Client: How does a nanobody grip a surface that mixes exposed aromatic rings with charged side chains? My target is the S1 motif domain of polyribonucleotide nucleotidyltransferase from Elusimicrobium minutum.

Target sequence: NKIYKGKVVSIQPFGAFVELIPGKDGLLHISEIDKKRINKVEDVLKMGDIVEVKVVEIDNNGKVRLSRK

Starting nanobody: EVQLVESGGGVVQPGGSLRLSCAASGFTSRKDINYWYRQAAGIERELIASILPDGSTHYVDSVKGRFTISRDNSENTMYLQMNSLRAEDTGLYYCAREGSYSWFSRPRSADEYPYWGQGTLVTVSS

The predicted pose of the binder on its target:
Amino acid sequence: NKIYKGKVVSIQPFGAFVELIPGKDGLLHISEIDKKRINKVEDVLKMGDIVEVKVVEIDNNGKVRLSRK
Amino acid sequence: EVQLVESGGGVVQPGGSLRLSCAASGFTSRKDINYWYRQAAGIERELIASILPDGSTHYVDSVKGRFTISRDNSENTMYLQMNSLRAEDTGLYYCAREGSYSWFSRPRSADEYPYWGQGTLVTVSS
């Protein structure tokens, strides 16, 4: 469970895409942003923010799941 | 081909219940996040519920405690159990499924965001 620094490159209602290395993104789902429940992603994240995240899963299709909890 | 089809909408009295269904076909991954959105007249679509592959869920404040998102064992069908319905819950309800993205490519367009169904109408009227 390594911590990575990534940059927020997309904000969506369901979460944020976070670039871990150039061109390589993972999804930080709204339920994974904080232990406290978040109503809207844009209340706590902005485009370009640097965030510390863990990679919690990589699925069979190469989707990368991230968490900040 | 990828397809999502909602059903179960209808007319219900305030305080009533409905169960919406979403049948999915053409998807190759059972580890996608599934969503319910709704859209009232004159308002943009609102994300209201998510269910993650591990079964964990997220709800917006306006429906938390009243609505329950769930998924069958096959992950081909998703549901939204709606209880204690209110007039403000009236709207077109869409199921959605996590769109394509991968470690090797970033989402670039609306087509790479959640896939959408055509919606099912819920009317809560006295």

Consultant: It has to cover the nonpolar patches without burying charges that lack partners. Every verdict on binding here comes from evaluating predicted structures, so structures and outcomes alike are computed, not measured. Numbering runs sequentially along each chain, with no antibody scheme. Each mutant is compared with the reference, the best binder so far.

Client: What does S102G+F104R in CDR3 do?

Consultant: It is predicted to be harmless, with no gain, so the reference stays. Both original residues only graze the target. G102 remains peripheral, while R104 adds a backbone hydrogen bond to target G23. Binder W103 and D61 lose contacts with target V64 and N39, respectively, which may offset that bond.

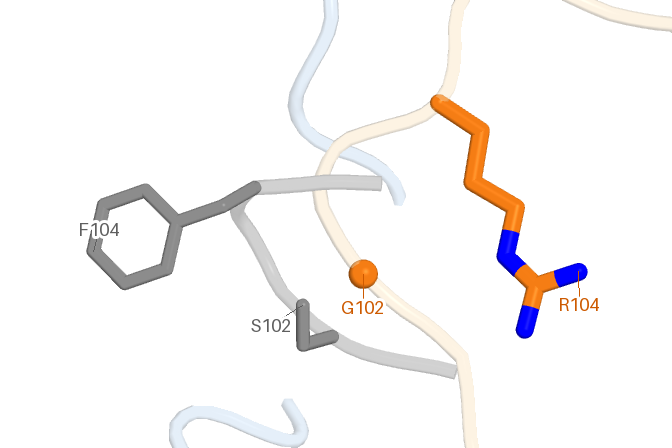
S102G+F104R, with the old binder laid onto the new pose, old side chains gray and new ones orange; target residues, blue elsewhere, are too distant to appear. The close-ups each come from a single predicted structure, whose polar contacts are dashed; the description keeps to bonds found in a majority of the models.

Client: And E98Y, also in CDR3?

Consultant: That is expected to hurt badly. Binder E98 forms salt bridges with target K63 and R65, and the mutant has no reliable placement. A bulky, neutral ring probably suits this basic pair poorly.

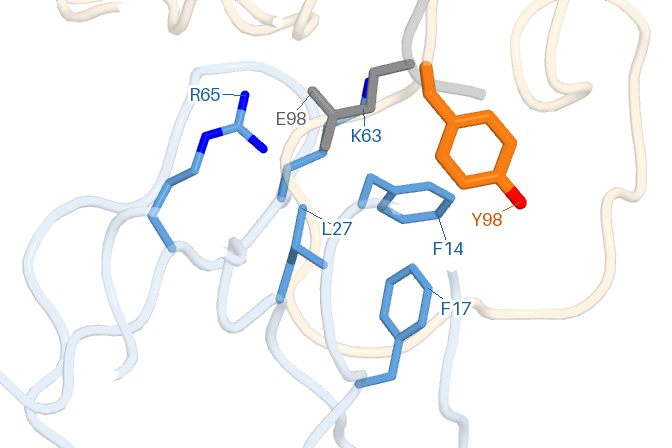
E98Y laid onto the earlier pose, with target F14, F17, L27, K63 and R65.

Client: How about G99A+F104M in the same loop?

Consultant: The pair is predicted to be harmless but is not kept. Alanine loses G99's backbone hydrogen bond to target K63, and methionine stays at the fringe. New contacts may compensate, including binder R106 against target V9 and a hydrogen bond from binder A110's backbone to target Q12.

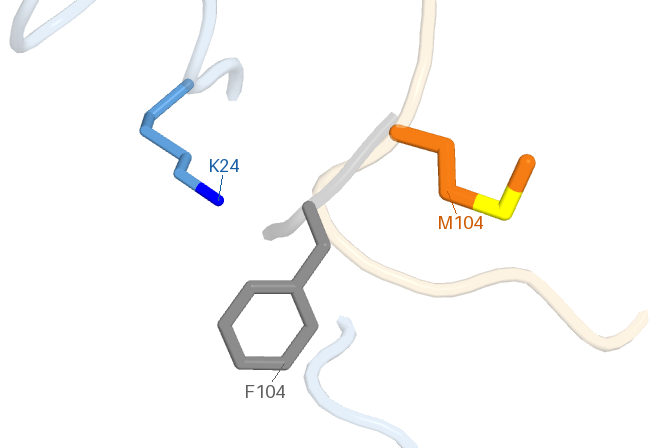
F104M beside target K24.

Client: What about K31I+Y101S, spanning CDR1 and CDR3?

Consultant: This mutant is predicted to be harmful. Binder K31 pairs with target E57, while Y101 lies against target F17, L27 and K63 and hydrogen-bonds to V64 and R65. The new pose is uncertain; losing the charge, the ring or both could be responsible.

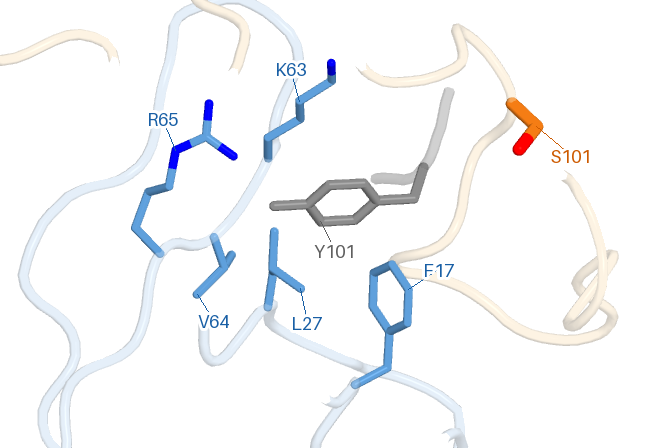
Y101S laid onto the earlier pose, with target F17, L27, K63, V64 and R65.

Client: Suppose the rings change in CDR2 and CDR3, with H58Y+W103F?

Consultant: Those swaps are predicted to be harmless, leaving the reference unchanged. Y58 preserves histidine's contacts with target I30, S31 and the I38 backbone, adding H29. F103 still meets target L20, I21, K24 and V64. Both positions seem to accept another aromatic.

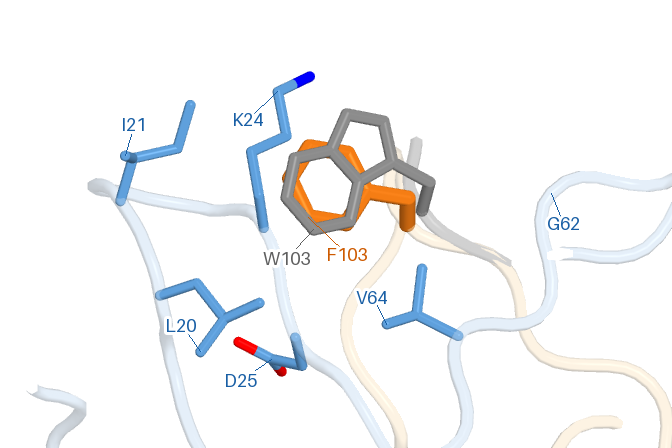
W103F among target L20, I21, K24, D25, G62 and V64.

Client: What happens with P114Y, at the end of CDR3?

Consultant: It is expected to help, and this mutant becomes the reference. Both proline and tyrosine rest against target F14, so the contacts alone do not explain the gain. Tyrosine may offer that ring a broader surface, or removing proline may relax the loop.

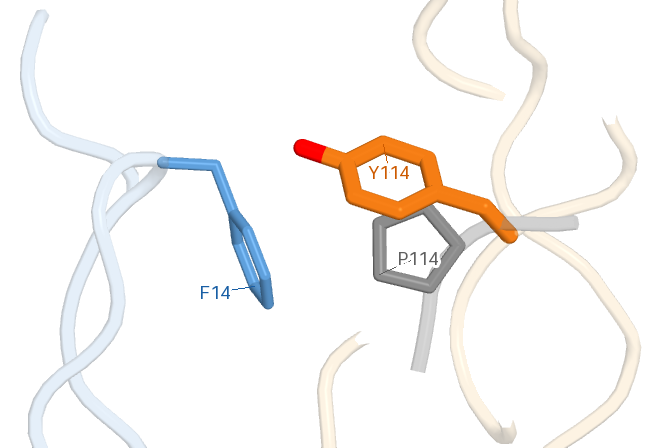
P114Y beside target F14.

Client: And I33R+L52H, in CDR1 and CDR2?

Consultant: Together they are predicted to be very harmful. Binder I33 touches target H29 and R65, and L52 touches target H29 and E32. No dependable pose emerges with the polar replacements. Arginine might repel target R65, but neither mutation is tested alone.

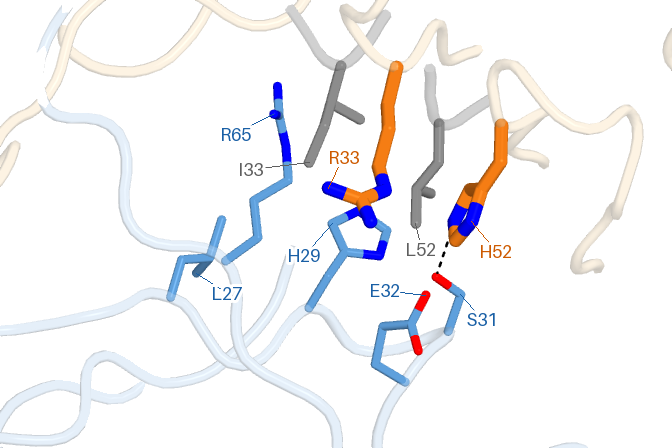
I33R+L52H with target L27, H29, S31, E32 and R65.

Client: How does S50Y+G99A, in CDR2 and CDR3, fare?

Consultant: It is expected to hurt severely. Binder S50 hydrogen-bonds to target H29, and G99's backbone to target K63; the mutant cannot be placed with confidence. Because G99A is tolerated alongside F104M, suspicion falls on tyrosine crowding the space serine occupies.

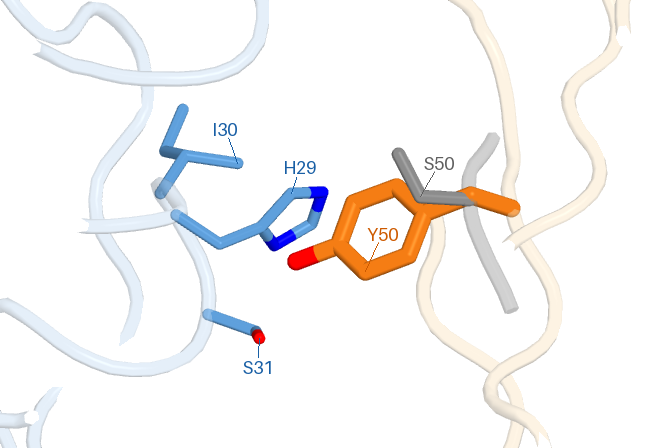
S50Y near target H29, I30 and S31.

Client: What about S102R alone, in CDR3?

Consultant: Arginine there is predicted to be harmful. Like serine, it only brushes the target, but neighbouring W103 loses its packing against target K24 and V64 and its backbone bond to G62. Since glycine is tolerated in the earlier pair, added bulk or charge may be displacing the loop.

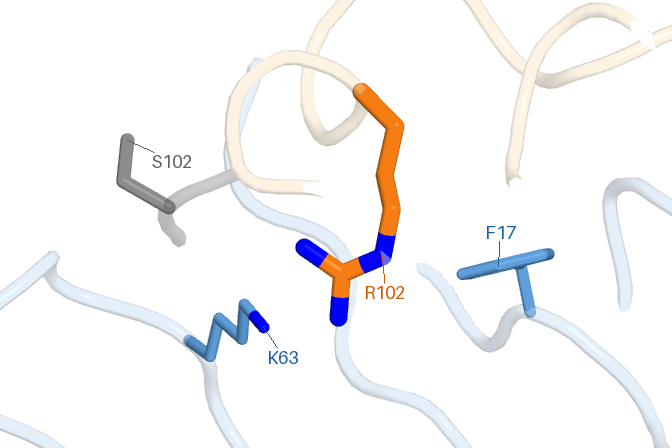
S102R with target F17 and K63, the old binder laid onto the new pose.

Client: And Y59F+Y101W, in CDR2 and CDR3?

Consultant: This pair is predicted to be helpful and joins P114Y in the reference. Position 59 bonds to target R37 through its backbone, which phenylalanine preserves. W101 keeps target F17 and K63, adding L27 and a backbone hydrogen bond to K63, although binder E98 loses its salt bridge to that lysine. The larger ring plausibly drives the gain, but its effect is not isolated.

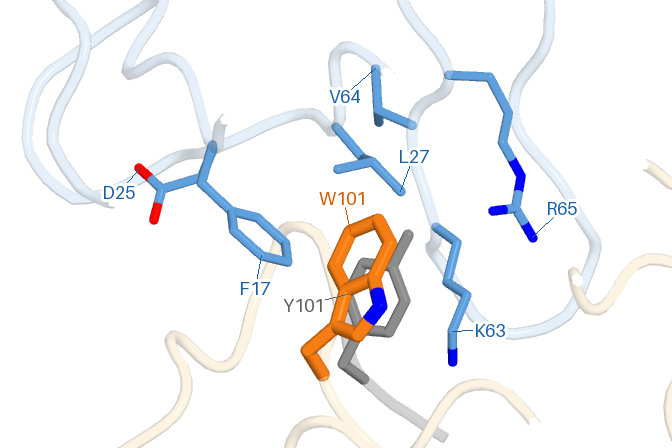
Y101W with target F17, D25, L27, K63, V64 and R65.

Client: What does Y35M+G99Q do, across CDR1 and CDR3?

Consultant: It is expected to hurt greatly, for reasons the contacts leave unclear. M35 still meets target F14, and Q99 keeps the backbone bond to target K63, though binder H58 slips off target S31. Lost aromatic packing or reduced loop freedom could be at fault.

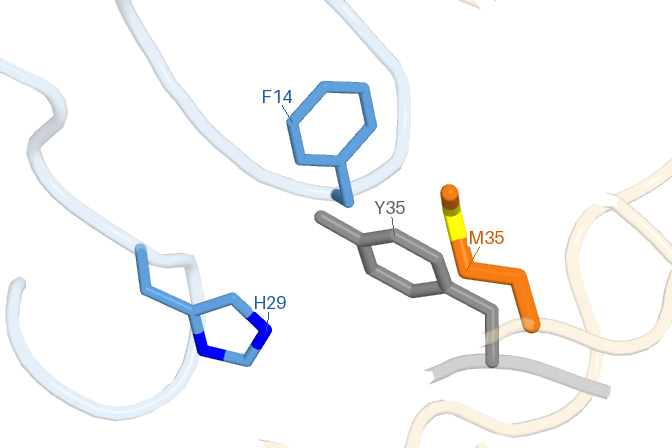
Y35M beside target F14 and H29.

Client: How about E98W in CDR3?

Consultant: Tryptophan is predicted to be highly harmful. The reference glutamate lies against target K63 and pairs with R65, whereas this mutant has no trustworthy pose. As with tyrosine, a large ring presumably cannot stand in for a carboxylate here.

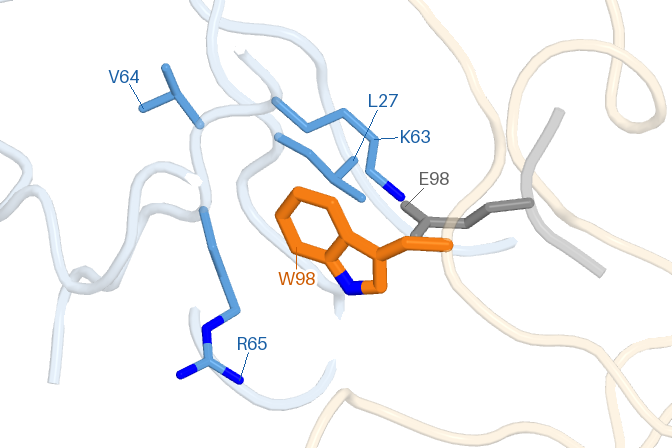
E98W with target L27, K63, V64 and R65.

Client: And E98D+W103L, within that loop?

Consultant: That combination is expected to hurt badly. D98 makes salt bridges with both target K63 and R65, so charge pairing survives. L103 keeps target K24 and V64 but loses L20 and I21, and its backbone bond moves from G62 to D25. The shorter acid, the missing ring or both may matter.

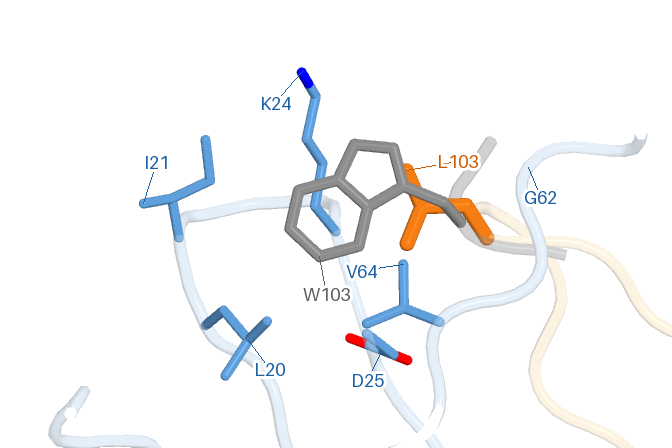
W103L among target L20, I21, K24, D25, G62 and V64.

Client: What about W101Q, in CDR3?

Consultant: It is predicted to be harmful. Tryptophan covers target F17, L27 and K63, while glutamine finds no lasting contact. This single mutation suggests that the patch needs a broad nonpolar face, which a flexible amide cannot supply.

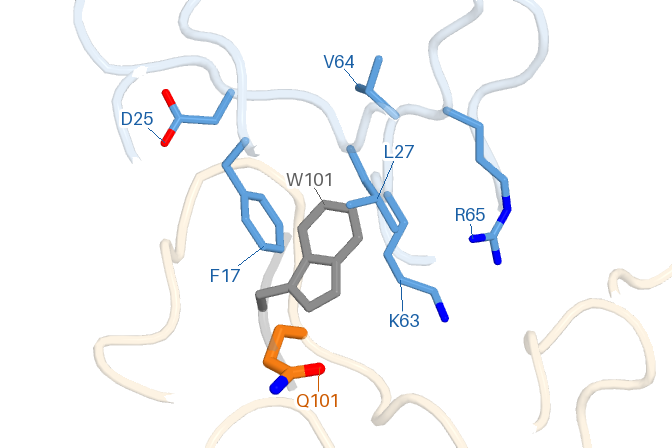
W101Q with target F17, D25, L27, K63, V64 and R65.

Client: How does F104D+S105R, further along CDR3, compare?

Consultant: It is expected to help, and both mutations enter the reference. D104 settles against target K24, which phenylalanine only skims; the charges are complementary, though no salt bridge appears. Position 105 has no stable contact before or after. Binder W101 gains target G26 and V64 while losing its backbone bond to K63, and binder Y35 gains target H29, so the benefit may be partly indirect.

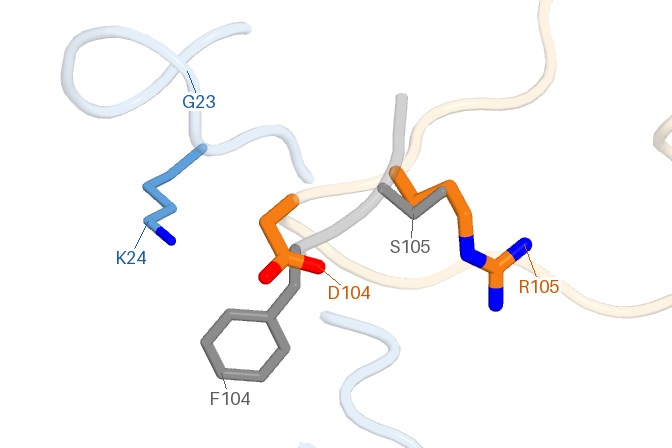
F104D+S105R near target G23 and K24.

Client: And S100N, in the same loop?

Consultant: Asparagine is predicted to be harmful. Either residue merely grazes target K63, but the surroundings shift: binder Y35, W101 and R106 lose packing against target H29, V64 and F17, respectively. New contacts elsewhere, including a salt bridge, apparently fail to compensate.

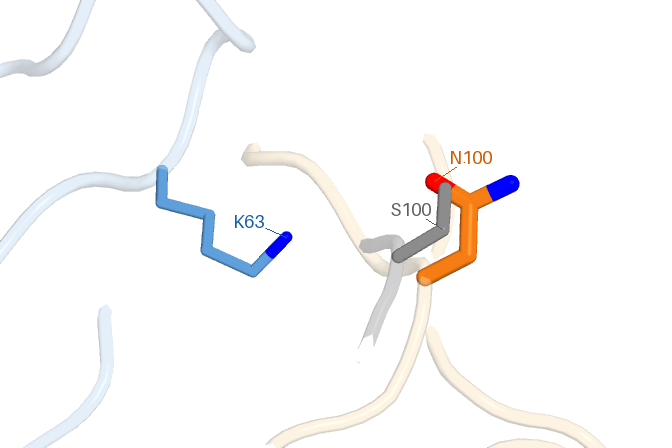
S100N beside target K63.

Client: What if W101Y+Y114P restores two starting residues in CDR3?

Consultant: The reversal is expected to hurt severely. Y101 hydrogen-bonds to target R65 but lacks tryptophan's contacts with G26 and V64, and P114 loses hold of target F14. This supports the two larger rings jointly, without separating their contributions.

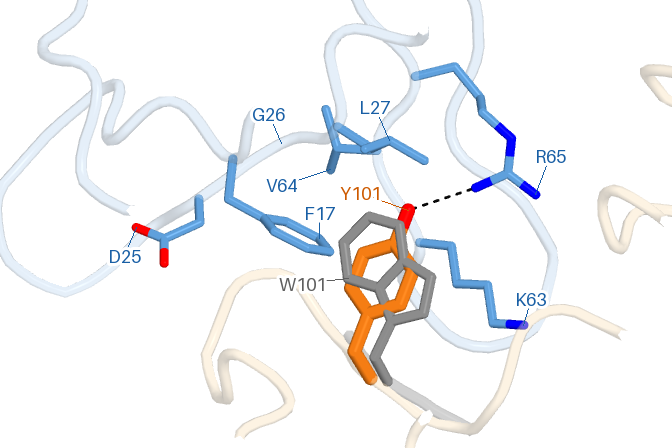
W101Y with target F17, D25, G26, L27, K63, V64 and R65.

Client: Which design comes out best overall?

Consultant: The one carrying Y59F+Y101W+F104D+S105R+P114Y. Its predicted binding is far better than the starting nanobody's, with moderate confidence in the modelled interface.

Final sequence: EVQLVESGGGVVQPGGSLRLSCAASGFTSRKDINYWYRQAAGIERELIASILPDGSTHFVDSVKGRFTISRDNSENTMYLQMNSLRAEDTGLYYCAREGSWSWDRRPRSADEYYYWGQGTLVTVSS

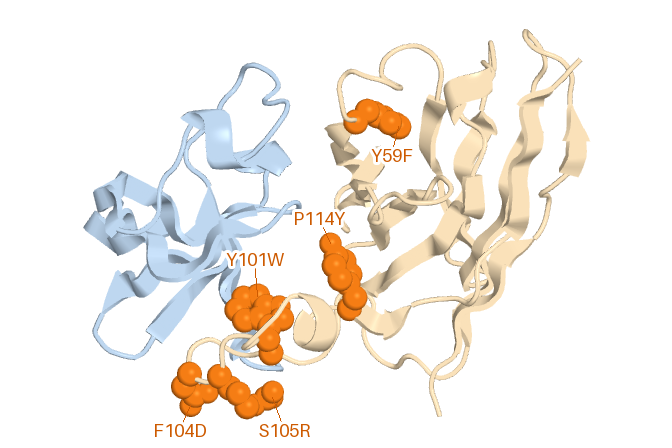
The final complex, with the target pale blue, the binder pale orange and side chains differing from the start as orange spheres.

Client: So what does this target want from a binder?

Consultant: The predictions favor aromatic cover for its exposed nonpolar residues: binder W101 over target F17, L27 and V64, and binder Y114, alongside Y35 and Y113, against target F14. They favor keeping binder E98 opposite target K63 and R65, and an aromatic at 103. Binder D104 near target K24 is favored together with R105, although position 104 accepts varied chemistry.

Around target H29, the predictions support retaining the binder's small S50 and aliphatic I33 and L52, on evidence from paired mutations. They disfavor rings at binder position 98, small or polar nonaromatic replacements at 101, and asparagine at 100 or arginine at 102, where side chains that hardly meet the target still appear to unsettle their neighbours' packing.